Q: The target is the anaerobic benzoate catabolism transcriptional regulator.

Target sequence: MLNNKYRQIGAKIKYYRQLKDIDQTKLANMVGISPQYLSKIECGKQMPSIQVLLLIAEKLSIDAAYLISDRNV

Starting binder: SIDEEEFQRRLERLKKSPSVQKMFRRKKARIEKYLKKRGFSPAATRAILERFKARFMELLKEYVLIQLEAEQQ

Predicted starting complex, target first:
């Protein structure tokens, strides 16, 4: 069962990744995680670890708060 | 409902995490370098870095709350 917060975080990661024109496999490689793990994160099936969350924000050049806040995408 | 003792325990664990501390120090150093290059005074630099630290701490708190909420489902 997908957690609503997990879905919101995943959708924001996907949104900012696509805004930067970075495909899913490329972002996964830049962060050092499997494309399958990133896919689950973006679908809201898994919460990224704090380390992965911070690395994703870094590679996307955004404040990590944008990924976990309740603000709309 | 969130158990306050468990929240504090997890937050302290995150704050002590070597990877979290390394990422915090790296970002803090990057900000400090930028501010000094831009001519900010030492006092102004300290004030901005304290705000960054506070925002980083709030991010860790939000992360722990999301995890605890998800584990109750």
């Amino acid at each position: 069962m997908l957690n609503n917060k997990y879905r919101q975080i995943g959708a924001k990661i996907k949104y900012y990744r696509q805004l930067k024109d970075i495909d899913q496999t490329k972002l996964a490689n830049m962060v050092g995680i499997s494309p399958q793990y990133l896919s689950k994160i973006e679908c809201g099936k898994q919460m990224p670890s704090i380390q992965v969350l911070l690395l994703i924000a870094e590679k996307l050049s955004i404040d990590a708060a944008y990924l976990i806040s309740d603000r709309n995408v | 409902s969130i158990d306050e003792e468990e929240f504090q325990r997890r937050l302290e664990r995150l704050k002590k995490s070597p990877s979290v501390q390394k990422m915090f120090r790296r970002k803090k150093a990057r900000i400090e370098k930028y501010l000094k290059k831009r001519g900010f005074s030492p006092a102004a630099t300290r004030a901005i870095l304290e705000r960054f630290k506070a925002r980083f701490m709030e991010l860790l708190k939000e992360y722990v709350l999301i995890q605890l909420e998800a584990e109750q489902q």

A: All structures and binding effects here are computed predictions, presumably reasonable guesses rather than measurements.

Q: Binder L59, in helix 3, touches target A64 and I68. Does L59->V push predicted affinity up or down?

A: Up, so this mutant becomes the parent. Valine keeps both contacts and adds target A65, suggesting that a shorter side chain fits this patch better.

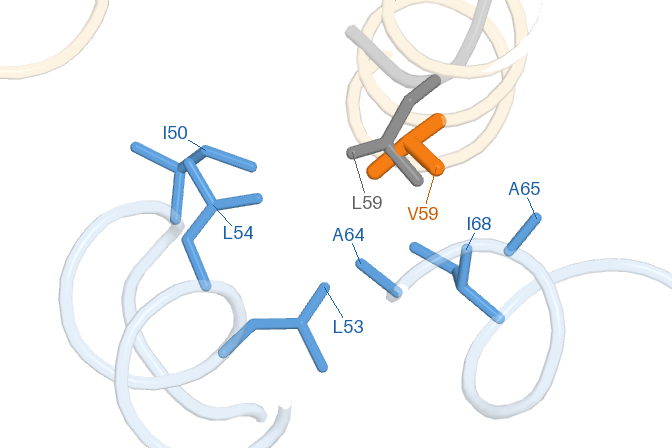
L59->V near target A64, A65 and I68, with the old side chain gray, the new one orange and target residues blue. The close-ups each come from a single predicted structure, whose polar contacts are dashed; the text follows the consensus of the predictions, so the two can differ.

Q: Consider V59->L, A70->G and Q73->Y. Binder V59 covers that patch, A70 grazes target L2 and Y6, and terminal Q73 meets L2. Is predicted binding raised, lowered or preserved?

A: Lowered. Leucine loses target A65, glycine makes only glancing contact, and tyrosine finds no steady partner. Undoing the valine probably contributes.

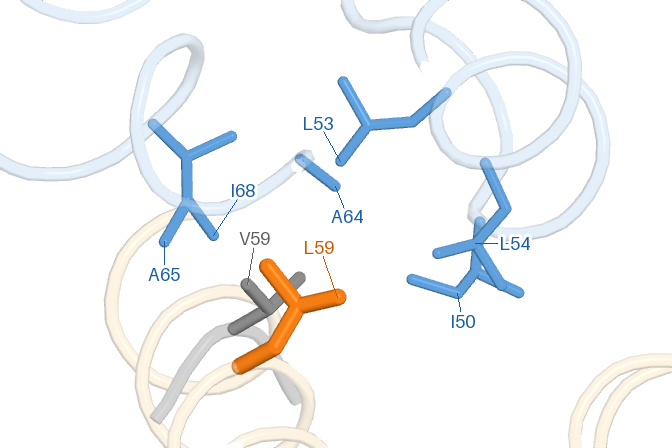
V59->L beside target A64, A65 and I68.

Q: Binder Y63, in helix 3, touches target M47, S49, I50 and I68 and hydrogen-bonds to the P48 and I50 backbone. Can Y63->L with V59->I and Q73->L out-bind the parent?

A: No, it is predicted to fall far short. Binder I59 loses target I68, while L73 keeps target L2. Leucine at 63 cannot make tyrosine's hydrogen bonds, a plausible cause, though not an isolated one.

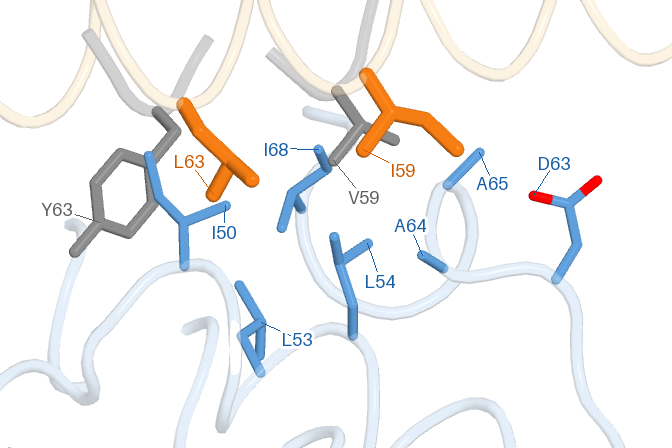
Y63->L and V59->I near target I50, L53, A64 and I68.

Q: In helix 2, binder M23 touches target L54 and L55, and R30 pairs with target E58. In helix 3, R55 pairs with target D63. Do M23->N, R30->E and R55->H push predicted affinity up or down?

A: Neither direction, it seems. Both salt bridges go, but histidine hydrogen-bonds to target D63 and asparagine still reaches L54. Those bridges may be dispensable.

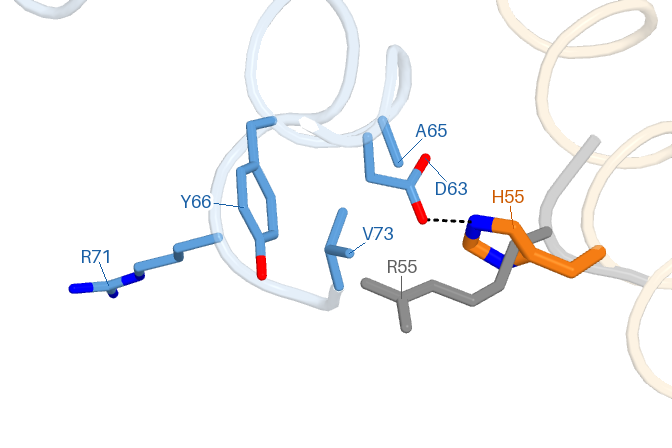
R55->H near target D63, Y66 and R71.

Q: Consider R55->G, E62->P and A70->E, all in helix 3. Binder E62 pairs with target K5 and rests against I68. What happens to binding?

A: It drops sharply in the prediction. Glycine loses target D63 and proline loses K5, while the new glutamate touches Y6. Glycine and proline both tend to destabilize helices, which may be the larger problem.

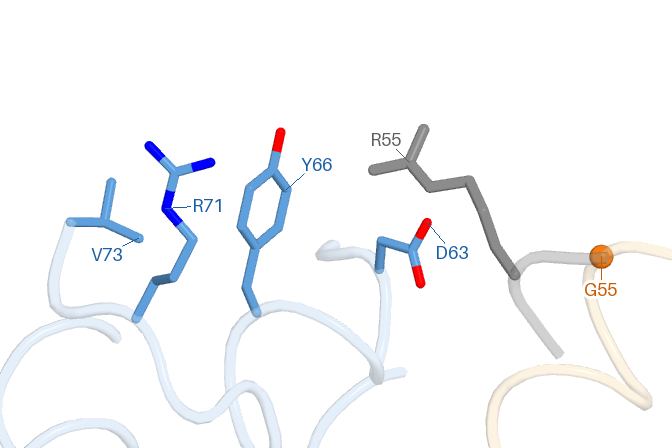
R55->G near target D63, Y66 and R71.

Q: Can R30->Y, replacing a partner of target E58, out-bind the parent?

A: No, the prediction is a tie. Tyrosine makes no lasting contact, again suggesting that this salt bridge adds little.

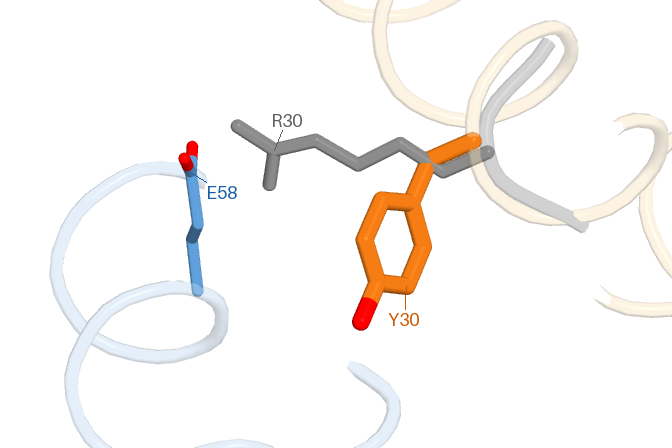
R30->Y near target E58.

Q: Binder E69, late in helix 3, has no steady partner. I'd welcome your opinion on whether E69->K moves affinity up or down.

A: Neither, as modelled. Lysine also stays clear of the target, so its charge probably matters little.

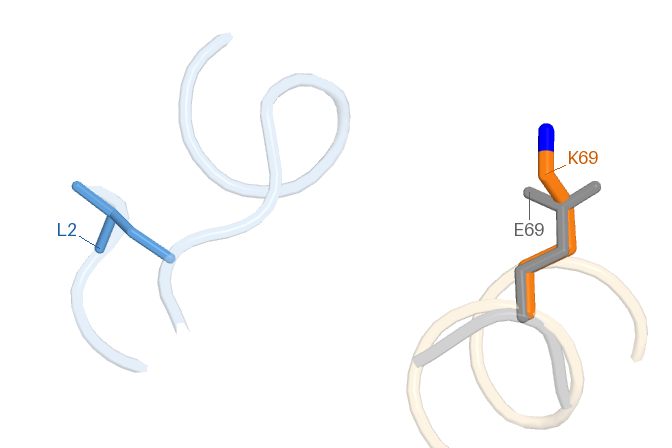
E69->K with target L2.

Q: Consider M23->L, where methionine lies against target L54 and L55. Does it raise, lower or preserve predicted binding?

A: Raises it, making this the new parent. Leucine keeps both contacts and adds target Q51, while binder V20 gains target L54. Its branched shape may fill this hydrophobic site more snugly.

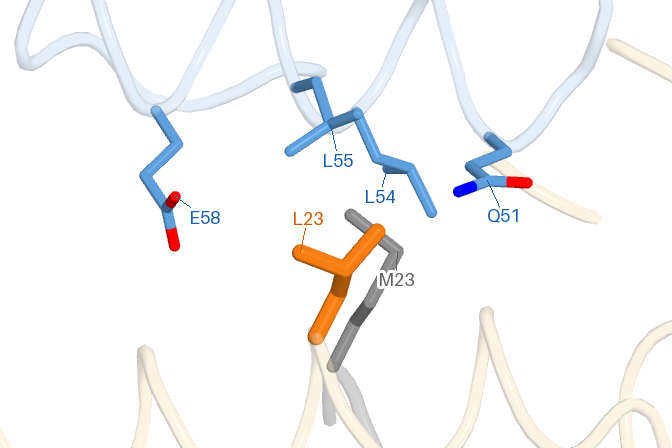
M23->L among target Q51, L54 and L55.

Q: In helix 2, binder R26 pairs with target E58, and K27 hydrogen-bonds to the target's I62 backbone. Binder A70 now touches target Y6. Can R26->E, K27->M and A70->G beat the parent?

A: No, predicted binding is much weaker. All those interactions disappear, although methionine reaches target E58. Placing another acid near E58 may cause repulsion, but the blame cannot be separated.

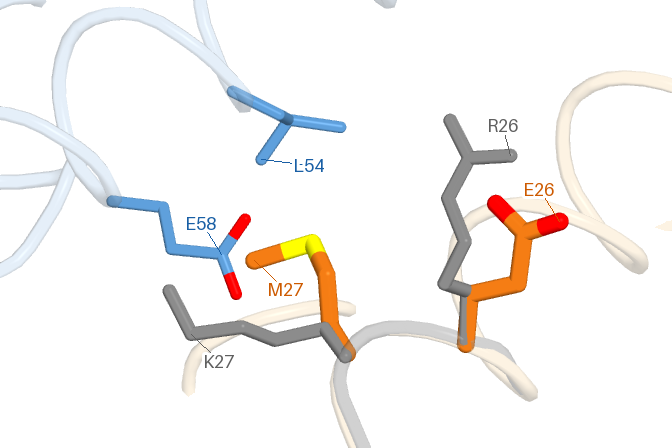
K27->M and R26->E near target L54 and E58, with the parent laid onto the new pose.

Q: Binder I66, in helix 3, sits against target K5, Y6, M47 and I68. Does I66->Y, with R26->H and E62->Y at the salt bridges, push predicted affinity up or down?

A: Far down. Binder Y66 hydrogen-bonds to the target's K5 and I9 backbone, and binder Y62 touches target A65 and I68, but positions 26 and 62 lose their bridges. Lost charge pairing or added bulk may outweigh the gains.

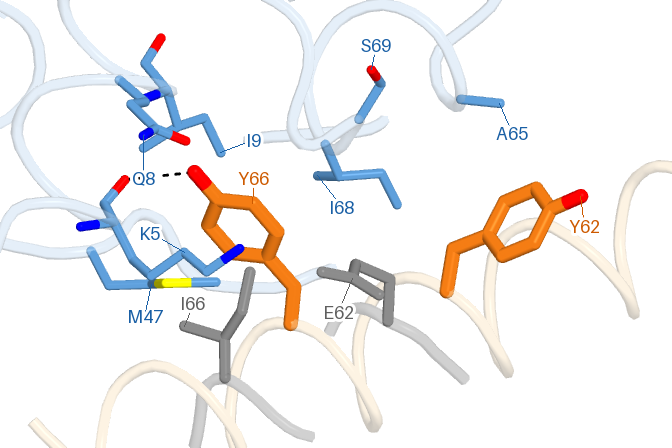
I66->Y and E62->Y near target K5, I9, M47 and I68.

Q: Consider L23->V, where leucine touches target Q51, L54 and L55. Is predicted binding raised, lowered or preserved?

A: Lowered. Valine retains only L54, perhaps through shorter reach. Asparagine was tolerated with just that contact, but in a combined mutant compared with methionine.

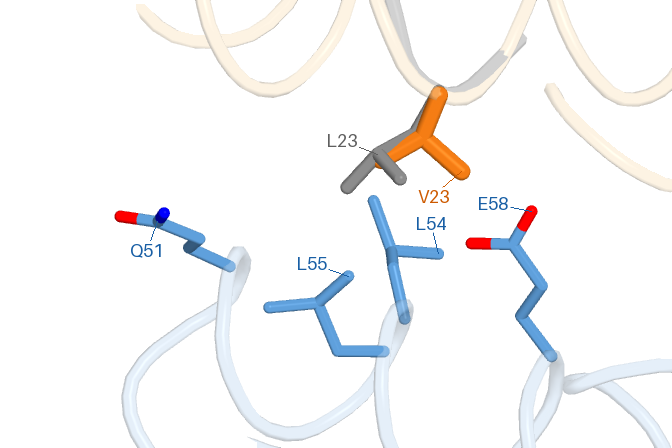
L23->V beside target Q51, L54 and L55.

Q: Binder E69 now brushes target K5. Can E69->D out-bind the parent?

A: No, they tie in the prediction. Aspartate has no steady partner, consistent with a peripheral position.

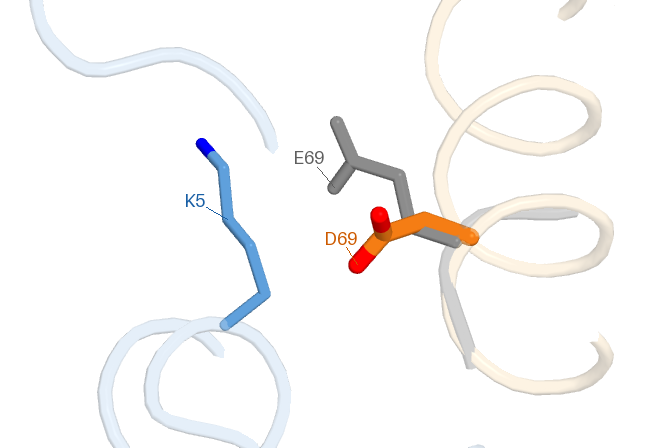
E69->D near target K5.

Q: L23->E, K27->D and Y63->V replace that hydrophobic leucine and two residues bonded to the target's backbone. Does predicted affinity go up or down?

A: Far down. No reliable bound arrangement emerges, so the new contacts are unknown. Charge at a hydrophobic site and the removal of hydrogen-bonding groups could both contribute.

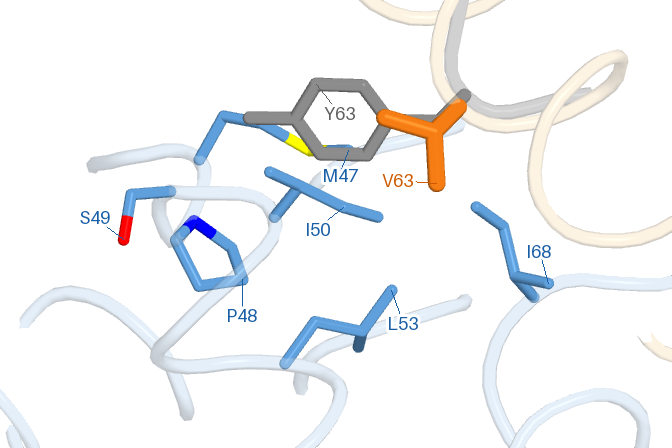
Y63->V near target M47, P48 and I50, with the mutant laid onto the parent's pose.

Q: Consider L14->Y, A54->V and Y63->H. Binder L14, in helix 1, touches target I50; A54, in helix 3, has no partner; Y63 makes those backbone bonds. How does predicted binding respond?

A: It rises, and all three substitutions enter the parent. Histidine keeps tyrosine's contacts, including the bonds to target P48 and I50. Binder Y14 still meets I50, and V54 stays out of contact. The contacts don't reveal which substitution helps.

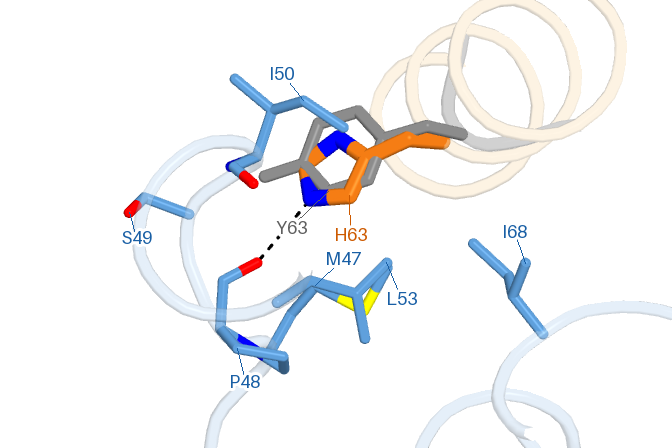
Y63->H among target M47, P48, S49 and I50.

Q: Binder R51, in helix 3, has no stable target contact. Can R51->Y out-bind this parent?

A: No, it falls far short in the prediction, with no dependable placement on the target. Contacts don't explain this; arginine might support the binder's fold or charge balance.

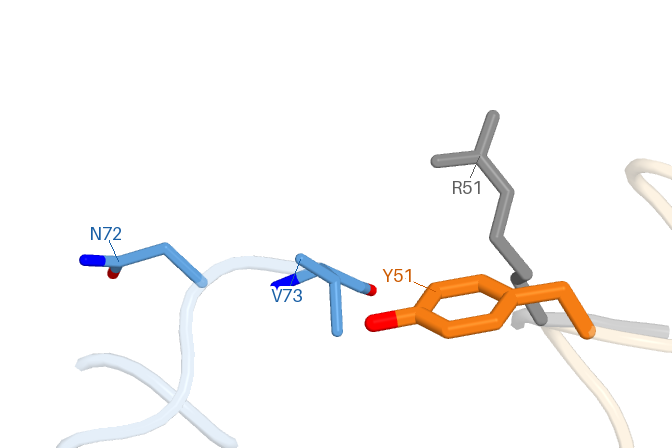
R51->Y near target N72 and V73, with the mutant laid onto the parent's pose.

Q: Binder Y14 leans on target I50. Does Y14->F push predicted affinity up or down?

A: Neither direction, it seems. Phenylalanine keeps the contact, so the hydroxyl looks unnecessary. The parent retains tyrosine.

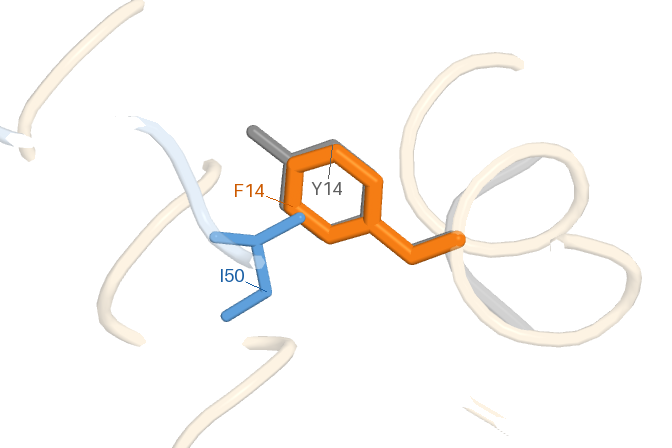
Y14->F beside target I50.

Q: Consider Q73->L, where the terminal glutamine skims target N3. Does it raise, lower or preserve predicted binding?

A: Preserves it. Leucine only grazes target M1, so this end probably contributes little.

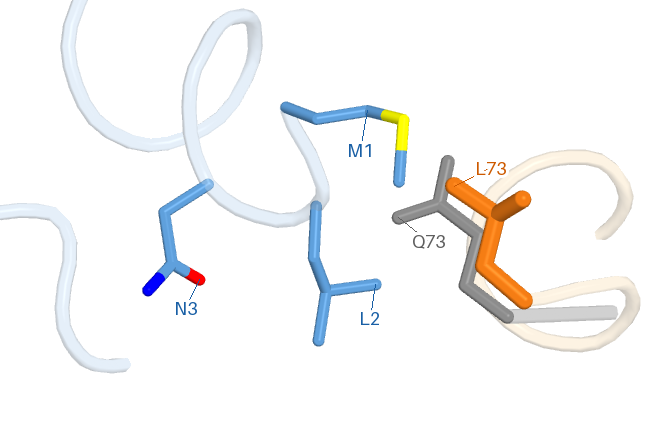
Q73->L near target M1, L2 and N3.

Q: Which design is best overall?

A: The one carrying L14->Y, M23->L, A54->V, L59->V and Y63->H, which is predicted to bind far better than the start.

Its sequence: SIDEEEFQRRLERYKKSPSVQKLFRRKKARIEKYLKKRGFSPAATRAILERFKVRFMEVLKEHVLIQLEAEQQ

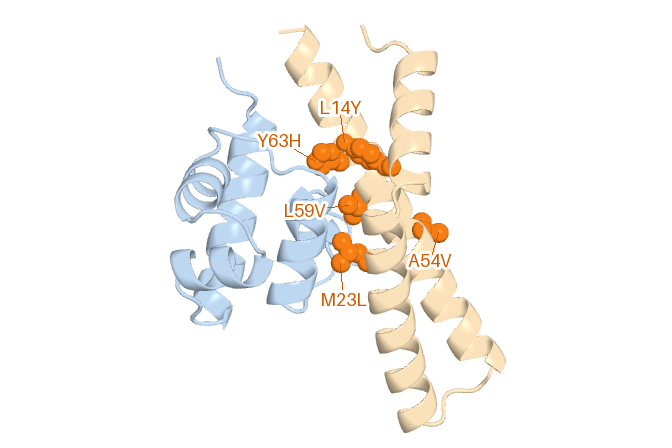
The final complex, with the target pale blue, the binder pale orange and substituted side chains as orange spheres.

Q: What does this target want from a binder?

A: The predictions favor hydrophobic cover for target I50, L54 and L55, supplied by binder positions 14, 20, 23, 56 and 60, with leucine the best tried at 23. They favor compact valine at 59 against target A64, A65 and I68. At 63, histidine or tyrosine offers a ring that also hydrogen-bonds to the target's P48 and I50 backbone, while binder I66 covers target Y6 and M47 nearby.

Binder R26 and E62, paired with target E58 and K5 respectively, seem worth keeping, though neither is changed alone. Binder positions 30, 69 and 73 look tolerant. The predictions argue against valine at 23 and tyrosine at 51 and, less certainly because the substitutions come in groups, against aliphatic residues at 63 or glycine and proline within helix 3.